# Design review: a minibinder for uridine kinase

The target is a Bacillota uridine kinase, the enzyme that phosphorylates uridine in pyrimidine salvage.

Target sequence, possibly a single domain: MVVSLMQVMSRLRAIPRNRSTLIVGIDGPSASGKSSIALKLKELDNGVTIVQMDDFYRPSMERTIHHEEVGGNFDWKRLLEQVLAPLNRNETGRYQRYDWEADNLAEWHDVPAGGIVIVEGCFSVRNELMSFYDARFWVHSPTQVCLERVIQREKNGAGNRQAWENQYRPEEEKYINVQRPHRNADIVIDGTGKIGDLSHYEVNVIRADDGWFYF

Starting binder, 72 residues: MSDEETEEDRAAAEALLDEFEARYRALRRRGRLGERERRELASIAFRAIYLLMDSGESDYAWQRAYERLDEE

Here is the predicted structure of the unmutated complex.
Amino acid sequence: MVVSLMQVMSRLRAIPRNRSTLIVGIDGPSASGKSSIALKLKELDNGVTIVQMDDFYRPSMERTIHHEEVGGNFDWKRLLEQVLAPLNRNETGRYQRYDWEADNLAEWHDVPAGGIVIVEGCFSVRNELMSFYDARFWVHSPTQVCLERVIQREKNGAGNRQAWENQYRPEEEKYINVQRPHRNADIVIDGTGKIGDLSHYEVNVIRADDGWFYF
Amino acid sequence: MSDEETEEDRAAAEALLDEFEARYRALRRRGRLGERERRELASIAFRAIYLLMDSGESDYAWQRAYERLDEE
């Protein structure tokens, strides 16, 4: 079903909540189209702040002790403590960005309360965080589409096909198999862009919970 | 997810893919597919794709759907 992102924003704003900030999780595999959809939502509302899960990767020295945990290379407890919990108390979130080049935590970023906060990235709506979101989206693309995008990003000097094939994709597949995040999402979005025109704020919705799109 | 639930999802997805193919052939007999017909077909296929996401079989259903829907 093709819907307008303006309709999605309208439904988001209508969600009843006891706090000033609307908190949205946009989850899905690497290269599935999550970032493009998050950016298009931001174009529709100046009050949107995007928080990327990639900013919560662990320094390499810390990863070994978490290797048994599903998605353990992402510091979801730090996301909770620095962003989600403060926003839930109507406080400004403040988080330290993981710097992928330096392999260490770097500068602090503010996340203003009172608007819309989108947490975008794989593992963002994991079971342990799910209840902190007012809405949860899953963006899905077939493996071959994700691979093609990873290859194209590497040609453009961004991304790492070998790391994707040997580390990131296997970790994401384990997450999907163990926690089934697409089943916990309010809407599941086709991230391929083959149906609907994202440049005109259209997305193909694969599944939506009852009441999201009244017709 | 139980093995019974997964098998139920596979059976439901197979029925949807059969419906998709039958509907495609019916529409195709009337000429080239317009945007409305493509969206109708996509709606059937993506219900099957969603059921198959857990088992890793959704890539197959995506390929079948796009082979029909990408036809100019």

The site on the target centres on strands bearing H140, V188, D190 and N204 through R207. One flank holds I176, R180, H182 and R183, while P142 and T143 form another edge and T192, K194 and I195 lie in a loop.

The binder starts with F46 and Y50 of helix 2 against the strands, M53 and D54 of the following loop beside target H182, and D59, W62 and Y66 of helix 3 spanning target P142 to I195. All structures and rankings here are computer predictions of binding, with nothing measured. Each design modifies the working design, meaning the best so far, and every swap is in the binder.

## The central strands and their borders

The first design combines Y50F+L69F. Binder Y50 lies against target H182, V188, I206 and R207 and hydrogen-bonds to R207, while L69 in helix 3 only grazes target I195. The ranking is about the same, so neither swap is kept. F50 gives up the hydrogen bond and trades I206 for target R183, which also bonds to the backbone of binder L51. F69 finds no lasting partner. The swaps could be individually neutral or could cancel.

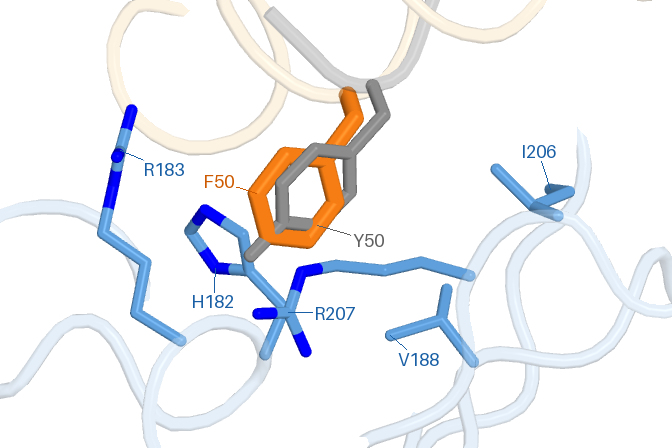
Y50F is shown with the old side chain in gray, the new one in orange, and target H182, R183, V188, I206 and R207 in blue. Each close-up shows one of several predicted models, with close polar atoms joined by dashes; the text counts only contacts that most of the models share.

Y50F+M53F pairs the same swap with one in the loop, where methionine rests on target H140, H182 and V188. This design ranks worse. Its placement on the target is too uncertain to read contacts from, but a rigid ring may fit poorly where flexible methionine sits.

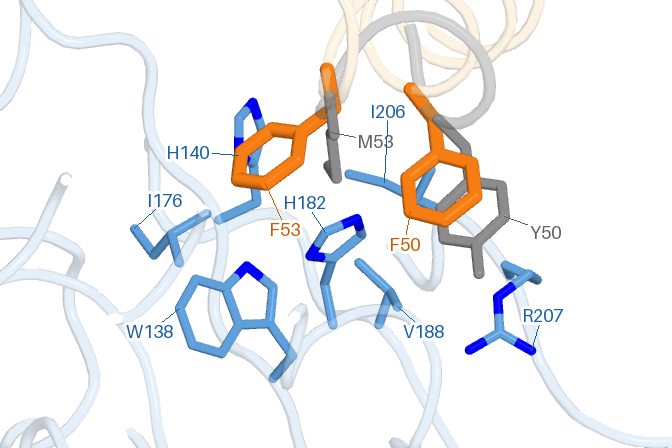
Y50F+M53F is shown among target residues including H140, H182, V188 and R207.

W62T puts a small polar residue in helix 3, replacing a tryptophan that covers target H140, P142, D190, T192 and I206. It ranks worse than the starting binder. Threonine hydrogen-bonds to H140 and still touches P142, which in this setting apparently does not make up for the lost coverage.

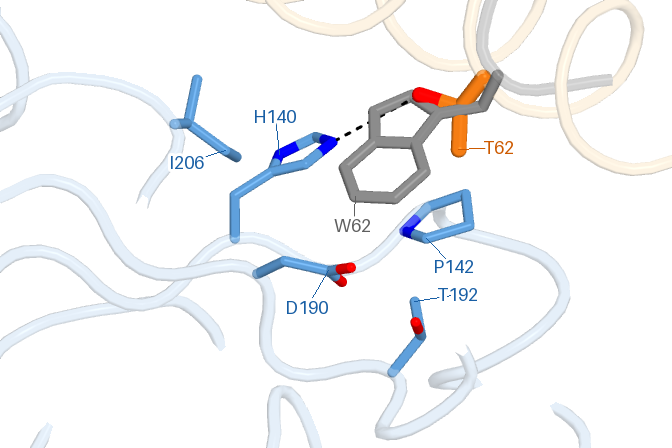
W62T is shown against target H140, P142, D190, T192 and I206.

In helix 1, D9L replaces an aspartate that just brushes target R183. The ranking hardly moves, and D9 stays. Leucine makes no consistent contact, suggesting that this peripheral position offers it little to bury against.

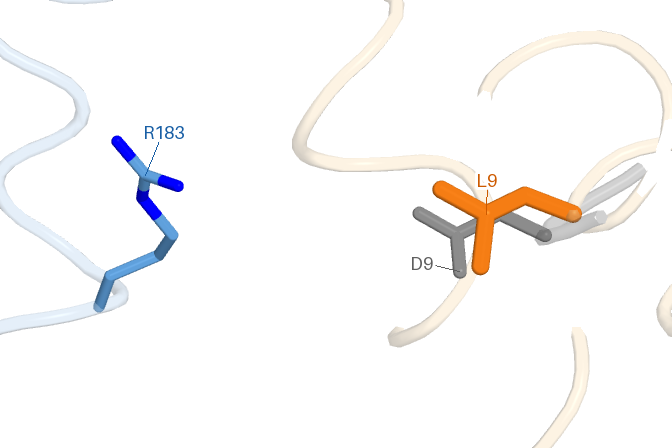
D9L is shown beside target R183.

Next comes Y50F alone, removing the hydroxyl from the ring that meets target H182, V188, I206 and R207. It ranks better and becomes the working design. F50 contacts H182, R183, V188 and R207. Binder E5 gains a salt bridge to target R180 and the L51 backbone bonds to target R183, while binder R39 leaves target V2. The patch seems to prefer a plain hydrophobic ring to the R207 hydrogen bond, and L69F probably masks that benefit in the earlier pair.

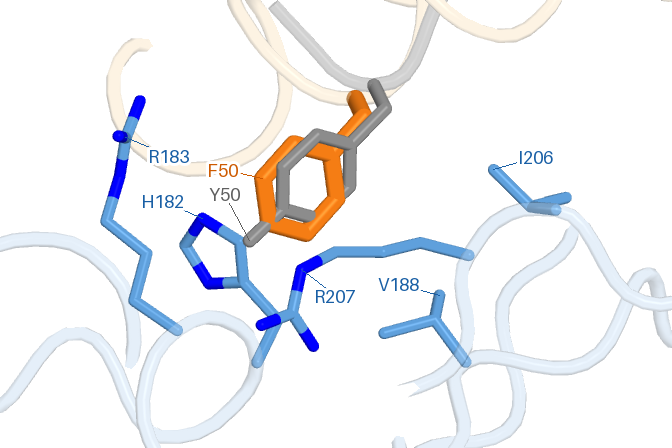
Y50F is shown with target H182, R183, V188, I206 and R207.

## Helix 2 and the turn into helix 3

A42L+F46N alters neighbouring turns of helix 2, where A42 has no regular partner and F46 leans on target I195 and I206. The pair ranks better, and both swaps carry forward. L42 reaches target I195 and N204. N46 stays against I206 and hydrogen-bonds to N204 and the backbone of target V205. Binder S58 and Y66 also gain bonds to target H140 and N204, respectively. An amide plausibly suits the strand's exposed polar groups, though this comparison cannot divide the credit.

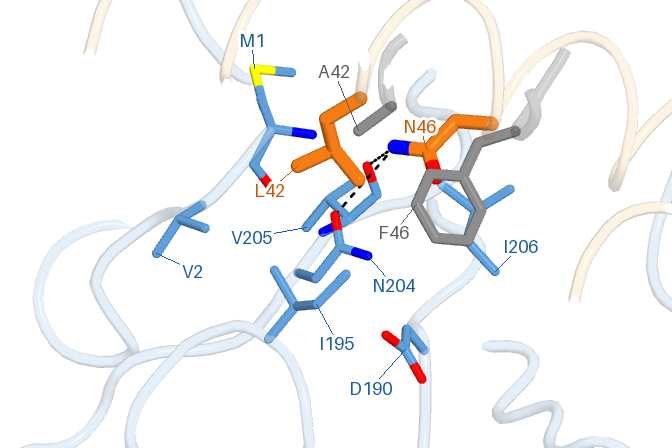
A42L+F46N is shown near target residues including I195, N204, V205 and I206.

F50P+D54E changes both the ring lying on target H182, R183, V188 and R207 and the loop aspartate, which forms salt bridges with target R180 and R183 and a hydrogen bond with H182. The result ranks worse. E54 preserves those polar links, whereas P50 touches only target I206. Proline is the likelier cause, since it removes the aromatic surface and can distort a helix.

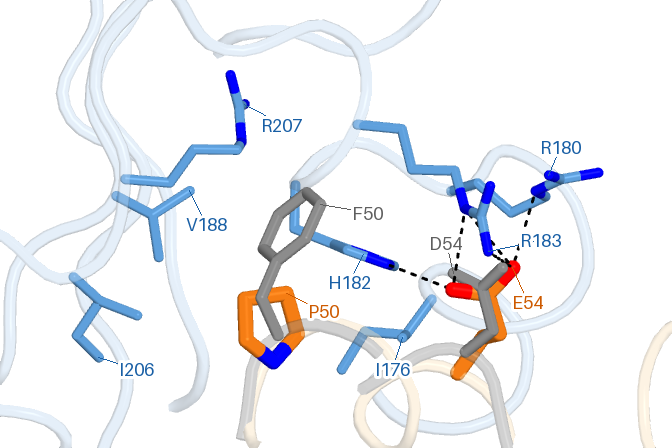
F50P+D54E is shown with target residues including R180, H182, R183, I206 and R207.

S58A, near the start of helix 3, removes a hydroxyl that bonds to target H140. The design ranks about level, leaving S58 in place. Alanine scarcely reaches H140, so that bond appears to contribute little.

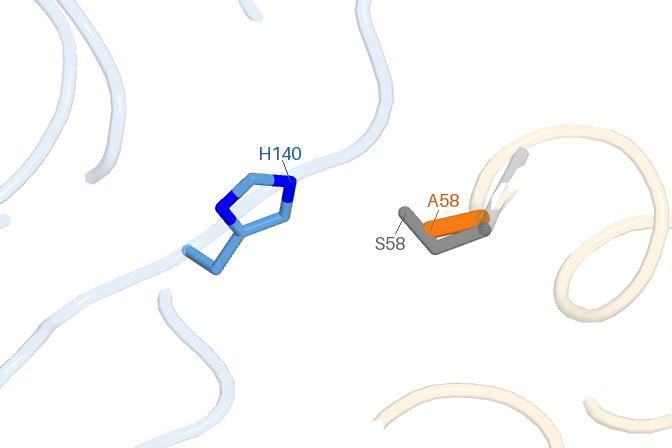
S58A is shown next to target H140.

D54P takes away the loop's carboxylate, which links it to target R180, H182 and R183. This ranks better and is adopted into the working design. P54 settles against target I176, and the backbones of binder L51 and M53 gain hydrogen bonds to target R183 and H182, respectively. Proline may hold the loop in a shape that favors these bonds, while salt bridges exposed to water are often worth little.

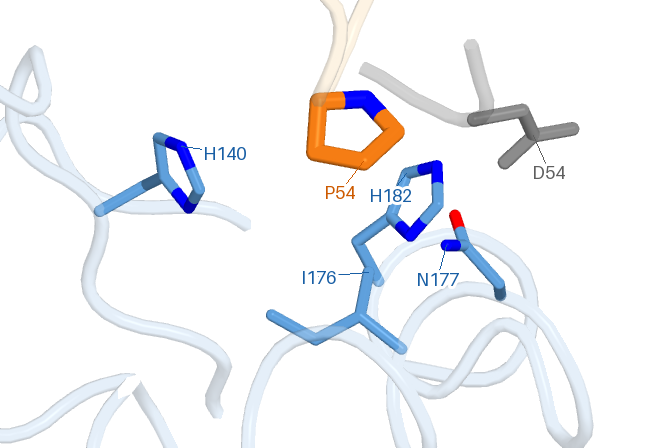
D54P is shown with the old binder laid onto the new pose, near target H140, I176, N177 and H182.

## Across the face of helices 2 and 3

F50H+D59P replaces the phenylalanine on target H182, R183, V188 and R207, along with a helix 3 aspartate that touches target P142 and bonds to the side chain and backbone of T143. The design ranks far worse. No reliable bound arrangement emerges. A more polar ring, the removal of the group that bonds to T143, or both could be responsible.

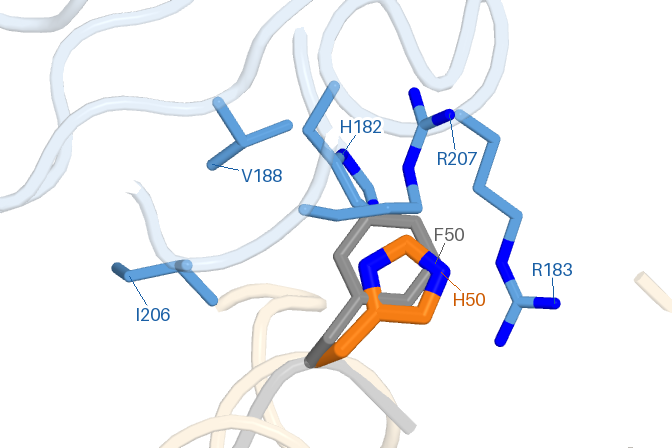
The F50H swap is shown with target H182, R183, V188, I206 and R207.

M53H substitutes a polar ring for the methionine nestled among target H140, H182, V188 and I206. It too ranks far worse. Histidine hydrogen-bonds to target W138 and H140 and remains against H182, but loses V188 and I206. The new bonds seem a poor exchange for reaching those hydrophobic side chains.

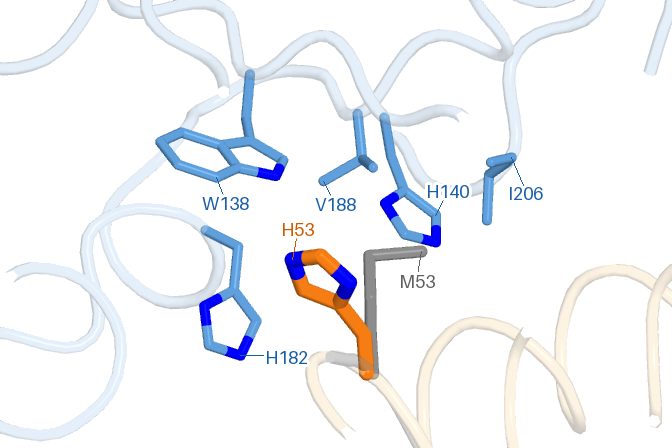
M53H is shown among target W138, H140, H182, V188 and I206.

L42A restores the original alanine where leucine contacts target I195 and N204. The ranking is essentially unchanged, and the working design retains L42. Alanine still touches I195, and binder R38 and R39 pick up nearby contacts that may compensate. Leucine thus looks dispensable, which points indirectly to F46N as the more useful half of A42L+F46N.

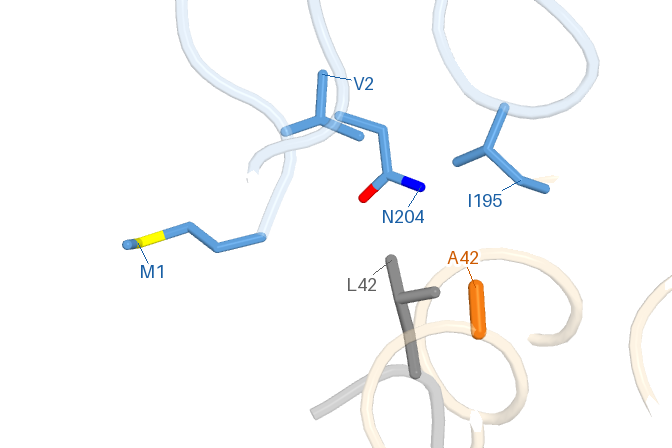
L42A is shown beside target M1, V2, I195 and N204.

A48R+M53F adds a charge at a helix 2 position with no stable target contact and replaces the methionine on target H140, H182, V188 and I206. This combination ranks far worse. The binder cannot be placed with confidence, as with the other design containing M53F. That shared swap is the natural suspect, although it is never tested alone and R48 may contribute.

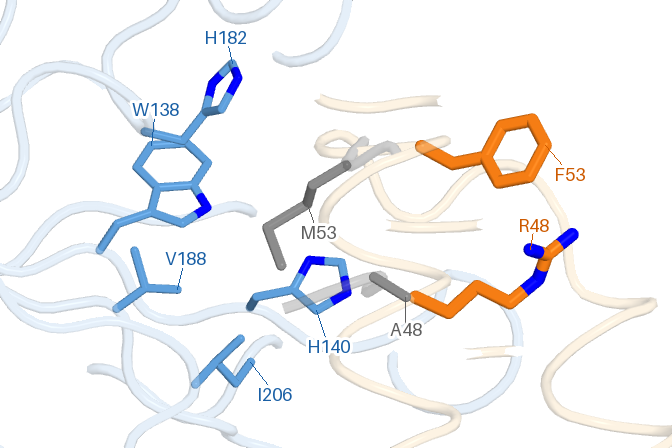
A48R+M53F is shown with target W138, H140, H182, V188 and I206.

Y66P removes a helix 3 tyrosine that lies against target D190 and I195 and hydrogen-bonds to D190 and N204. The swap ranks worse. Proline retains only a glancing contact with I195, and binder W62 loses touch with target S141 and I206. Both the missing side chain and a disturbed helix are plausible causes.

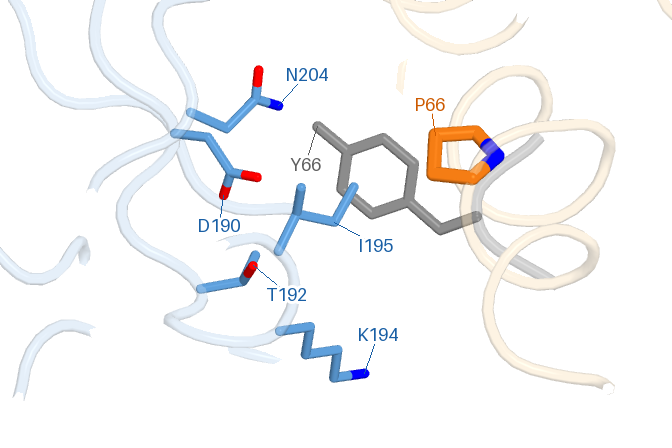
Y66P is shown facing target D190, T192, K194, I195 and N204.

F50D+L51Q makes two helix 2 residues polar: F50, which covers target H182, R183, V188 and R207, and L51, whose backbone bonds to R183. Against the working design, it ranks far worse. D50 forms a salt bridge with R207 but loses the rest of the patch, and Q51 has no persistent contact. Binder M53 also separates from target H182. One charge pair probably cannot replace the ring's packing, though Q51 may share the blame.

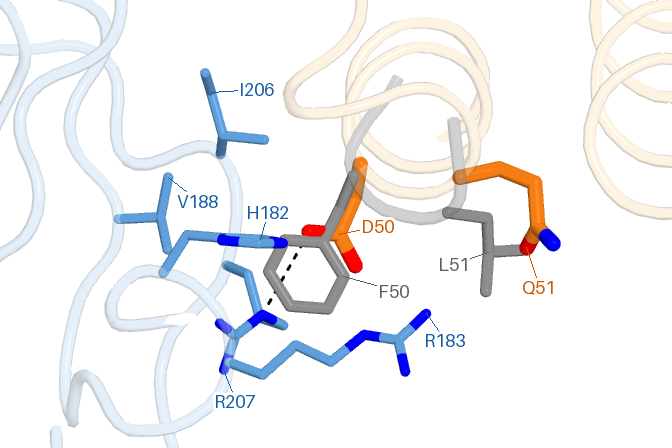
F50D+L51Q is shown near target H182, R183, V188, I206 and R207.

W62T returns on the current working design, where tryptophan spans target H140, S141, P142, D190, T192 and I206. This time it ranks better and is kept. T62 again bonds to H140 and touches P142, while binder P54 gains contact with target H182 and binder Q63 with P142. Threonine's own contacts match the earlier attempt, so they do not explain the reversal. The intervening swaps may let the binder seat more closely with a small residue here.

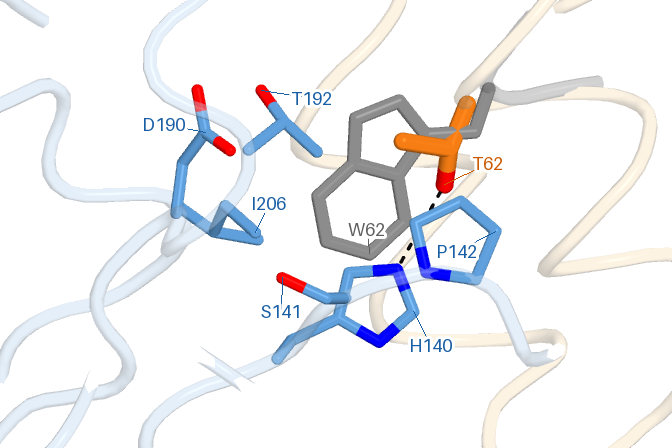
W62T is shown with target H140, S141, P142, D190, T192 and I206.

## The whole interface

The best design carries A42L+F46N+Y50F+D54P+W62T. It ranks far better than the starting binder, and its interface is predicted with confidence.

Final sequence: MSDEETEEDRAAAEALLDEFEARYRALRRRGRLGERERRELLSIANRAIFLLMPSGESDYATQRAYERLDEE

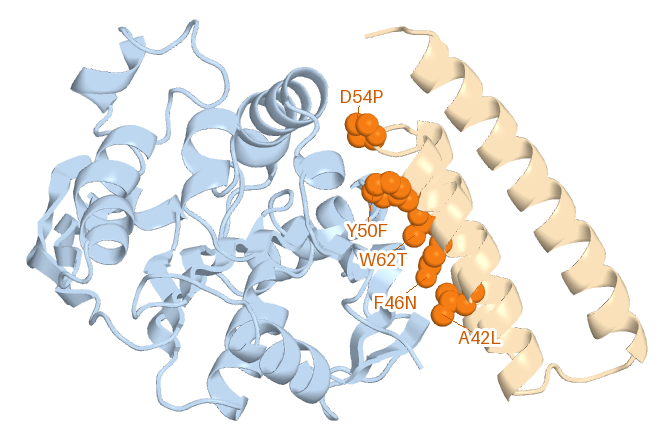
The final complex is shown with the target in pale blue, the binder in pale orange and the side chains that differ from the start as orange spheres.

The predictions favor a hydrophobic centre, with binder F50 and M53 covering target V188 and H182. Phenylalanine outranks tyrosine at position 50, and flexible methionine is the preferred residue among those tried at 53. Beside them, proline at 54 is favored over aspartate, despite the target's nearby arginines.

Around that centre, the favored binder makes hydrogen bonds from N46 to target N204 and the V205 backbone, from D59 to target T143, and from Y66 to target N204, with the tyrosine also covering target I195. Of these three positions, only 66 is tested alone. Threonine at 62, facing target H140, is preferred with the other retained swaps present but not in the starting binder. Binder positions 9, 42 and 58 tolerate the swaps tried.

The predictions argue against rings at 53, polar or charged replacements for F50, and proline at helical positions 50, 59 and 66, although several of these warnings rest on paired swaps. Above all, they favor keeping the hydrophobic cover on target V188 over trading it for a new hydrogen bond or salt bridge.